The target was 50S ribosomal protein L6.

Target sequence: MVIGVTEGFTKKLQLVGVGYRAAVKGNVINLSLGFSHPVDHQLPAGITAECPTQTEIVLKGADKQVIGQVAADLRAYRRPEPYKGKGVRYADEVVRTKEAKKK

Starting nanobody sequence: QVQLVETGGGLVQPGGSLRLSCAASGFTLGYSMGGWARQVPGKGLEWVSRIWRTGNTHYQDSVKGRFTISRDNAKSTVYLQMNSLKPEDTAVYYCAKLEFEDGREYYLWGQGTQVTVSS

The two are predicted to dock like this:
């Protein structure tokens, strides 16, 4: 089977907070986000992840929409706090976003 | 057009149970996280429970052990089983789905269903 795509798309996330860490084991991202248990997030087919450091997650894949959704789902586990920015955020996220948005 | 439709709200006595359903129309739940938030009178909108496609869940402390969230991807439906209901659970309950479009994330919300816990 060929899952052929060219360069594909990437999206980077950062973890901010003492003891917050990410690691990749195959197709599962393991997150330590200060909960009583770590979070294991299984990636959908066609998406890969790597952690250049313990606080960085880089998602790669051919489908930009799927990458975006995975990134949003990961961020949703612990959205950035307004005061210290503690949480999971997009690497290019500078301003605190609101918790909910109307469409 | 994608829509979320809540059902299952109503009037119930303290200690009673209700089961909320949130059906997705025009799409599947796919990869996105879904959940329930509520608008308690005099308070802002607050998350009650969230469920990720992976099966991971999160619950607000005040509902832990009483509420159970689940999803049925084949029916594109998220459920909230609410047991041991208390007057402070009275609120409008909204179903939500996390969307990502054009580099932006936002929540798609349903119309809301009223839950009233009263003698």
């Amino acid at each position: 089977m060929v899952i052929g795509v060219t360069e594909g798309f990437t999206k980077k996330l950062q973890l901010v907070g003492v003891g917050y860490r990410a690691a990749v084991k195959g197709n599962v991202i393991n997150l330590s986000l200060g909960f009583s248990h770590p979070v294991d997030h299984q990636l959908p087919a066609g998406i890969t992840a790597e952690c250049p450091t313990q606080t960085e997650i880089v998602l790669k894949g051919a489908d930009k929409q799927v990458i975006g959704q995975v990134a949003a789902d990961l961020r949703a586990y612990r959205r950035p706090e307004p005061y210290k920015g503690k949480g999971v955020r997009y690497a290019d996220e500078v301003v605190r976003t609101k918790e909910a948005k109307k469409k | 057009q994608v829509q979320l439709v809540e059902t299952g709200g109503g009037l119930v006595q303290p200690g009673g149970s209700l089961r909320l359903s949130c059906a997705a129309s025009g799409f599947t739940l796919g990869y996105s996280m879904g959940g329930w938030a509520r608008q308690v009178p005099g308070k802002g909108l607050e998350w009650v429970s969230r469920i990720w496609r992976t099966g991971n869940t999160h619950y607000q402390d005040s509902v832990k052990g009483r509420f159970t969230i689940s999803r049925d991807n084949a029916k594109s439906t998220v459920y909230l089983q609410m047991n041991s209901l208390k007057p402070e659970d009275t609120a409008v309950y909204y179903c939500a789905k996390l969307e990502f479009e054009d580099g932006r994330e936002y929540y798609l919300w349903g119309q809301g269903t009223q839950v009233t816990v009263s003698s």

Every structure and outcome described here was predicted by computation, not measured in an experiment.

The first design changed the binder's T to D at position 54, in CDR2, where threonine rested against the target's H41 and Q42. It was predicted to underperform the starting nanobody, which remained the reference. The variant could not be placed reliably on the target. Aspartate may have fitted this strand poorly because it lacks threonine's methyl group and carries a charge that is costly to shield from water.

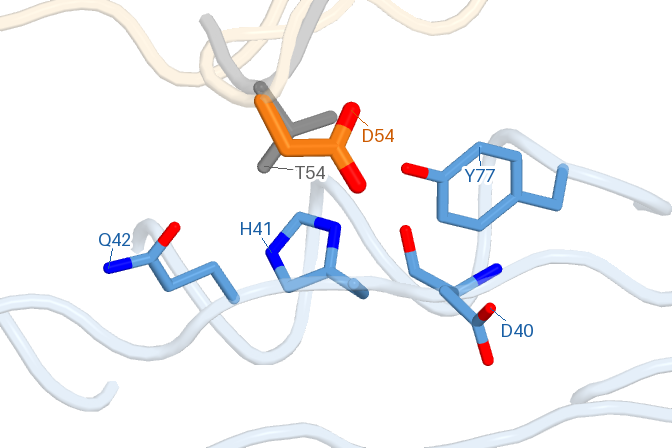
T to D at position 54, overlaid on the reference pose near target H41 and Q42, with the old side chain gray, the new one orange and target residues blue. Here and below, any dashes link polar atoms that lie close in one sampled model; the discussion ignores those that don't recur across predictions.

The next design combined L to P at position 98 with Y to P at position 106, both in CDR3. L98 lay against target A72, while Y106 had no consistent partner. Affinity was estimated to be lower than that of the reference, and no dependable binding geometry emerged. Proline restricts the backbone and removes its amide hydrogen, so either substitution could have distorted the loop.

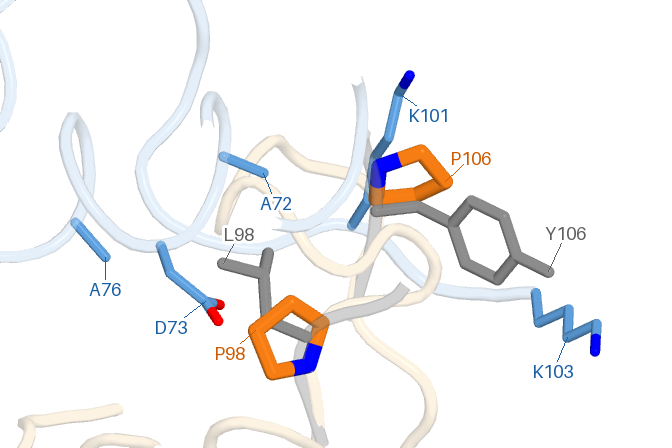
L to P at position 98 and Y to P at position 106, overlaid on the reference pose near target A72, D73 and A76.

S to L at position 32, in CDR1, came with E to L at position 105, in CDR3. S32 grazed target Q69 and D73, while E105 sat against target A72, formed a salt bridge with R75 and hydrogen-bonded to Y90. The modelled complex bound less tightly than the reference, and its arrangement was uncertain. Leucine can make neither of glutamate's polar interactions, although added bulk at position 32 may also have mattered.

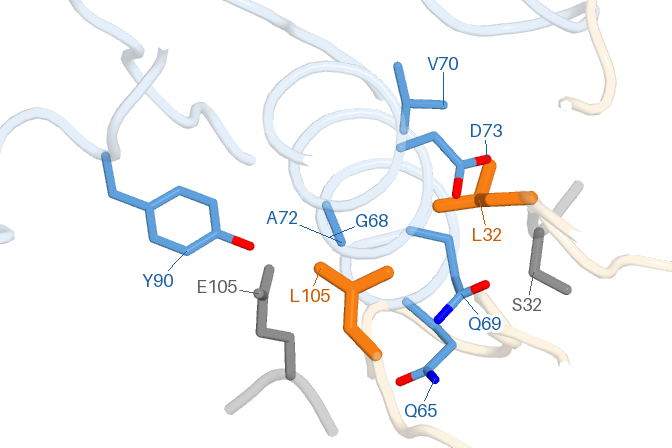
S to L at position 32 and E to L at position 105, overlaid on the reference pose near target Q69, A72, D73 and Y90.

F to Y at position 100 added a hydroxyl to a CDR3 ring that lay on the target helix at G68 and Q69. The variant gained predicted affinity and became the reference. Y100 kept those contacts, reached target A72 and K11, and hydrogen-bonded to K11, while its backbone bonded to target Q65 and Q69. Tyrosine probably preserved the aromatic fit while seating the loop more closely.

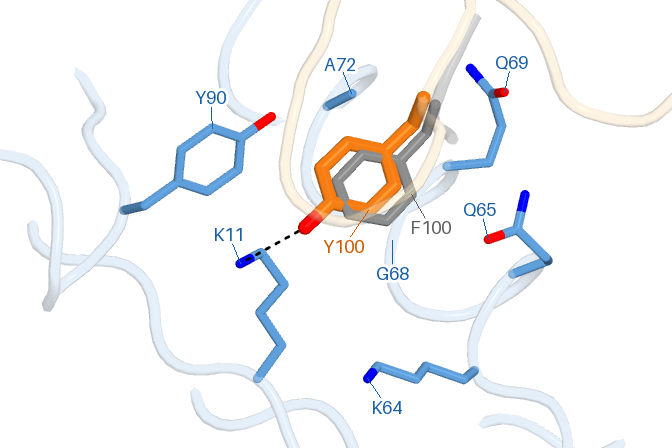
F to Y at position 100, with target K11, Q65, G68, Q69 and A72.

Another design paired N to D at position 56, in CDR2, with L to R at position 98. N56 hydrogen-bonded to the target's D40 backbone and to Y77, against which it also rested. L98 touched target A72 and bonded through its backbone to Q69. This binder was predicted to fall far short of the reference, and its contacts could not be assigned. Aspartate lacks asparagine's hydrogen-bond donor, and arginine puts a long, charged chain at a small nonpolar contact, so either could have been responsible.

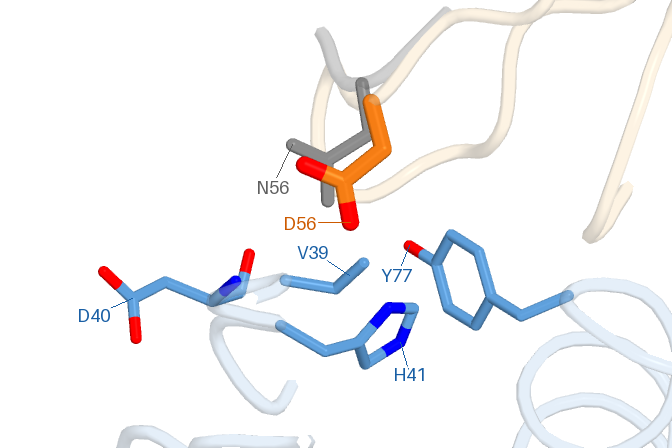
N to D at position 56, overlaid on the reference pose near target D40 and Y77.

S to G at position 32 removed a side chain that now leaned on target Q69. Estimated affinity was higher, making this design the reference. G32 only brushed target Q69 and D73, and binder Y100 lost its hydrogen bond to target K11, suggesting that bond was dispensable. The contacts did not explain the gain, though glycine may have let CDR1 adopt a more comfortable shape.

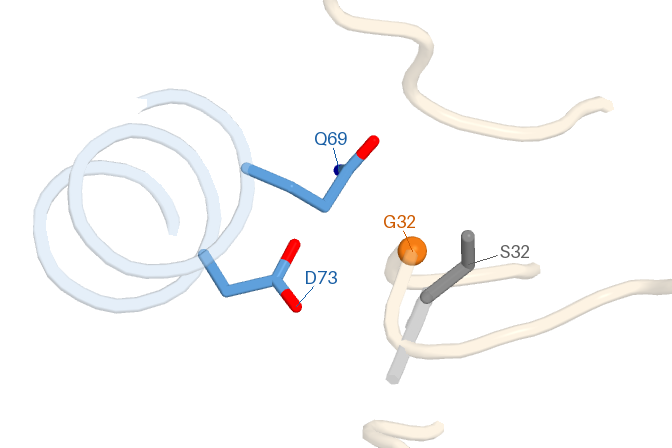
S to G at position 32, with target Q69 and D73.

Next came Y to L at position 31, in CDR1, and H to L at position 58, in CDR2. Y31 rested on target P44, whereas H58 had no stable contact. The complex was predicted to bind more tightly than the reference, and both substitutions were carried forward. L31 lightly touched target Q69 and D73, and L58 settled against target F35. Leucine against an aromatic ring was a plausible hydrophobic gain, but neither substitution was tested alone.

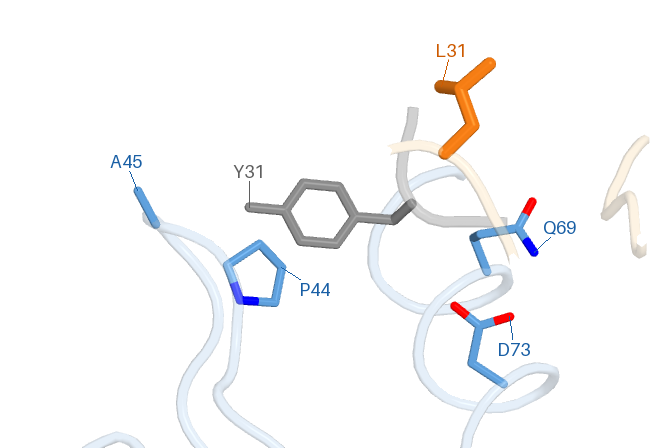
Y to L at position 31, with target P44, Q69 and D73.

W to I at position 52 was combined with N to H at position 56. In CDR2, W52 lay across target D73, A76 and Y77 and hydrogen-bonded to the D73 backbone, while N56 linked target D40 and Y77. The variant suffered a large loss of predicted affinity, with no trustworthy placement on the target. Isoleucine has neither tryptophan's broad face nor its ring NH, and histidine may not have matched asparagine's bonding geometry. Their effects could not be separated.

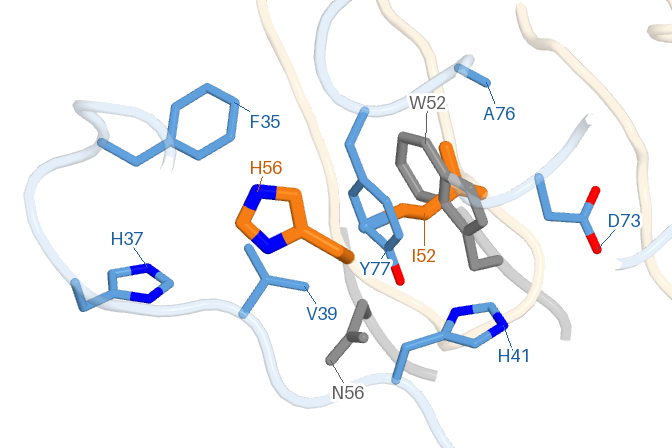
W to I at position 52 and N to H at position 56, with target H41, D73, A76 and Y77.

E to Y at position 99 altered a CDR3 residue that only skimmed target Q69. This binder was predicted to roughly match the reference, which was retained. Y99 likewise skimmed Q69, and binder Y100 picked up contact with target A72. Position 99 probably engaged the target too little for this change of chemistry to matter.

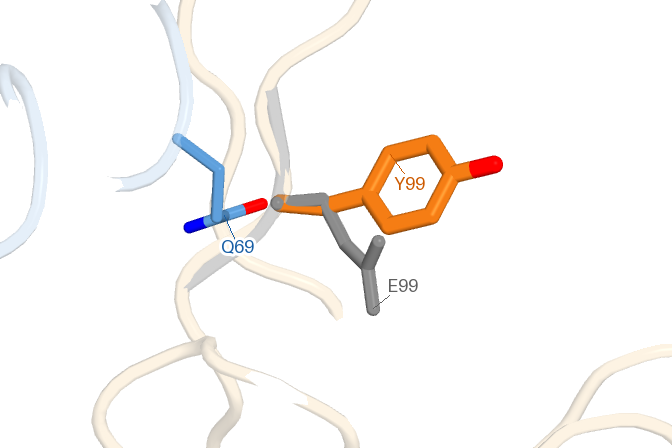
E to Y at position 99, with target Q69.

Within CDR2, R to Y at position 53 accompanied L to D at position 58. R53 had marginal contact with target Q42, L43 and P44, and L58 lay against target F35. Affinity was estimated to be close to that of the reference, and neither substitution was kept. Y53 hydrogen-bonded to target H41 and the Q42 backbone and pressed against H41, P44 and D73. Binder Y100 also reached target A72, but D58 lost the F35 contact. A gain at position 53 may have offset a loss at 58.

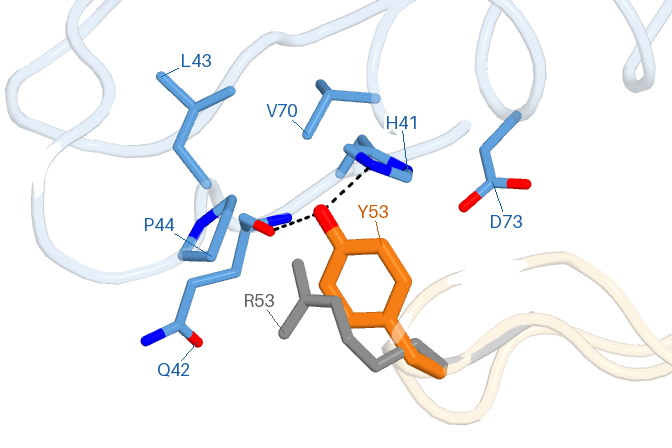
R to Y at position 53, with target H41, Q42, P44 and D73.

E to N at position 105 replaced a glutamate that now formed salt bridges with target R75 and R79 and a hydrogen bond with Y90. The modelled complex bound far less tightly than the reference, and its geometry was unresolved. Asparagine is polar but shorter and neutral, which suggested that this site needed charge, reach or both.

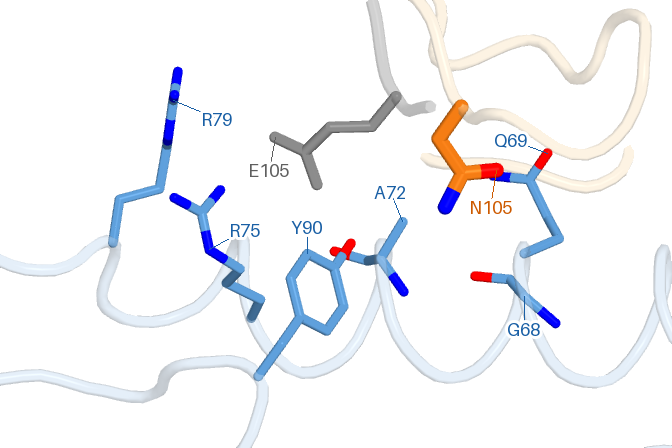
E to N at position 105, overlaid on the reference pose near target R75, R79 and Y90.

E to Y at position 105 exchanged the same partner of target R75, R79 and Y90 for an aromatic residue. Predicted affinity dropped sharply, and no reliable pose was found. Tyrosine offers length and a hydroxyl, so the missing negative charge was the likeliest explanation shared with asparagine.

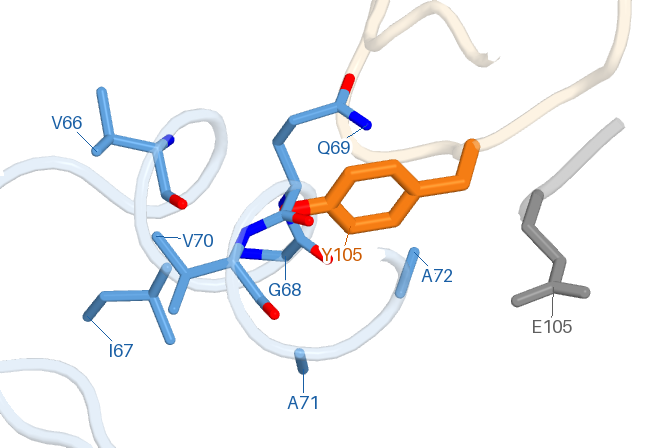
E to Y at position 105, overlaid on the reference pose near target G68, Q69 and A72.

Y to W at position 107 enlarged a CDR3 ring that lightly touched target A76 and R79. This binder was predicted to underperform the reference. W107 kept only a faint contact with R79, although binder Y100 gained contact with target A72. These small shifts did not account for the result; the larger ring may have disturbed the loop.

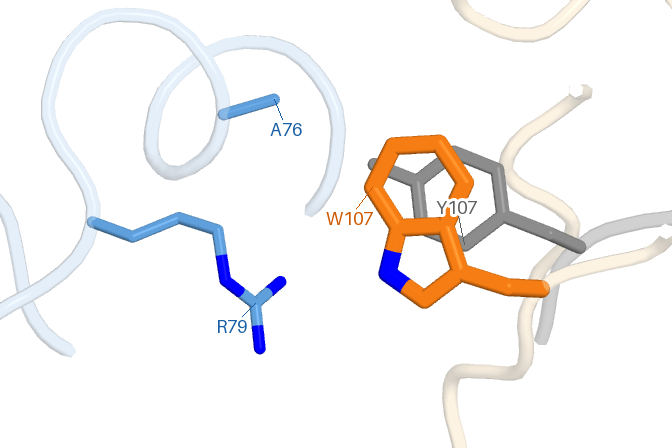
Y to W at position 107, with target A76 and R79.

Y to Q at position 107 removed that ring from beside target A76 and R79. Affinity was estimated to be far lower than that of the reference. Q107 made no lasting contact with the target. Since tryptophan had cost less, an aromatic ring of tyrosine's size may have supported the shape of CDR3.

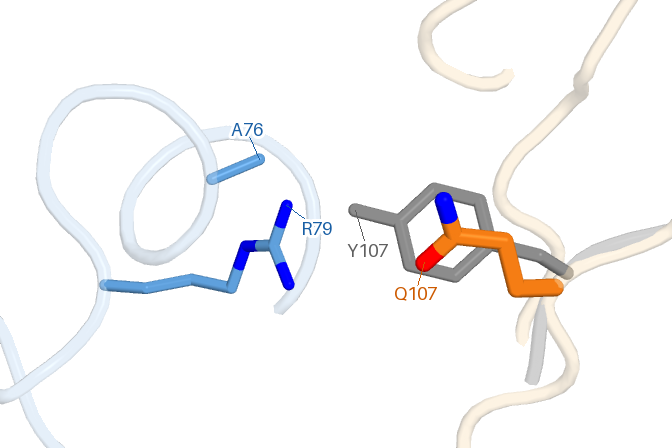
Y to Q at position 107, with target A76 and R79.

G to K at position 32 was paired with E to L at position 105. G32 grazed target Q69 and D73, while E105 engaged target R75, R79 and Y90. The complex was computed to bind much less tightly than the reference, and the binder's position was uncertain. Losing the carboxylate was a likely contributor, given the single substitutions at 105, but lysine could also have crowded CDR1.

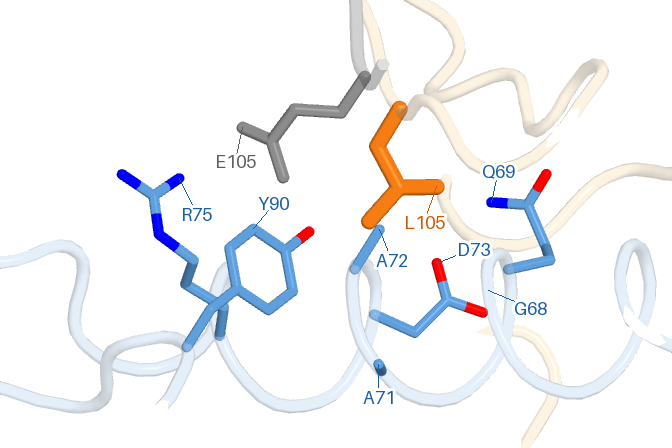
E to L at position 105, overlaid on the reference pose near target A72, R75 and Y90.

G to I at position 34 added a branched side chain at a CDR1 site with no regular target contact. The variant gained predicted affinity and became the reference. I34 did not engage the target either, but binder G32 acquired a backbone hydrogen bond to target D73. Isoleucine may have acted indirectly, filling space within the nanobody and positioning the loop.

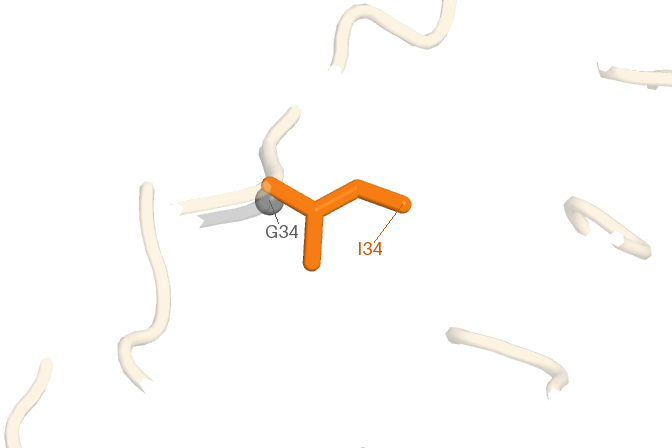
G to I at position 34, with no target residue near enough to be drawn.

M to N at position 33, in CDR1, came with Y to W at position 107. The M33 backbone hydrogen-bonded to target D73, and Y107 brushed target R79. This binder was predicted to perform far below the reference. N33 lost the bond and only grazed target D73 and A76, W107 still brushed R79, and binder L31 lost its contact with target P44. Tryptophan had already been unfavorable alone, and removing methionine may have added to the cost by unsettling CDR1.

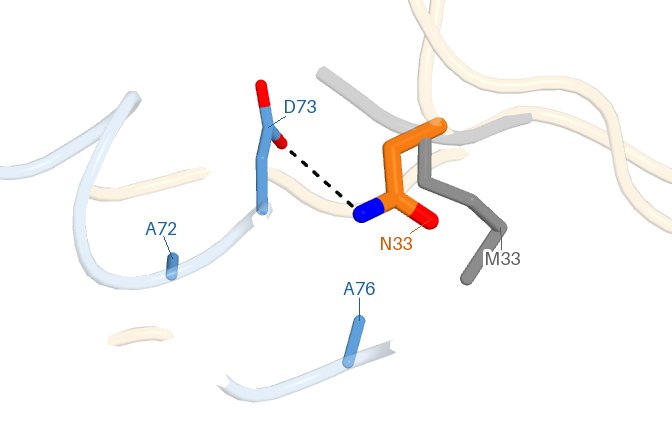
M to N at position 33, with target A72, D73 and A76.

The best design overall carried Y to L at position 31, S to G at 32, G to I at 34, H to L at 58 and F to Y at 100. It was predicted to bind far better than the starting nanobody, and its interface was modelled with confidence.

Its sequence was: QVQLVETGGGLVQPGGSLRLSCAASGFTLGLGMIGWARQVPGKGLEWVSRIWRTGNTLYQDSVKGRFTISRDNAKSTVYLQMNSLKPEDTAVYYCAKLEYEDGREYYLWGQGTQVTVSS

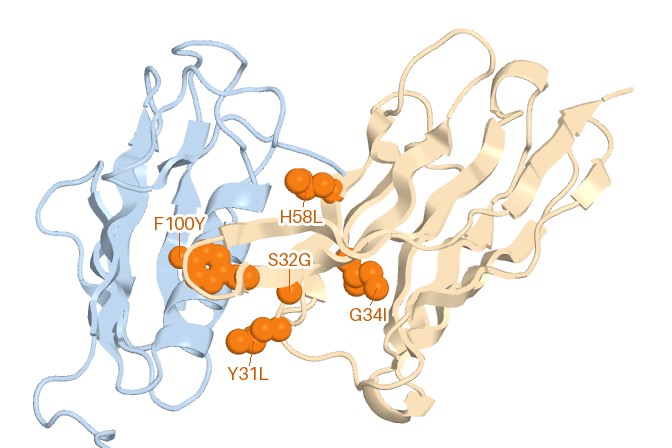
The whole final complex, with the target pale blue, the binder pale orange and side chains that differ from the start as orange spheres.

Taken together, the predictions favored a binder that covered the target helix from G68 to Y77. Binder W52 supplied a broad aromatic face and a hydrogen bond, L98 a nonpolar contact with target A72, and Y100 a ring over target G68, Q69 and A72. Binder E105 supplied negative charge for target R75 and a hydrogen bond to Y90. Beside the helix, the favored binder residues were neutral, polar T54 and N56 along target D40 to Q42, and hydrophobic L31 and L58 against target P44 and F35, although those two leucines were only introduced together. In CDR1, glycine at 32, methionine at 33 and isoleucine at 34 appeared to present the backbone to target D73.

The predictions tolerated tyrosine at binder position 99, but argued against removing the charge at 105, placing aspartate at 54, or exchanging Y107 for tryptophan or glutamine. With less certainty, because the substitutions came in pairs, they also disfavored prolines in CDR3, bulky residues at 32, and the replacements tried for M33, W52, N56 and L98.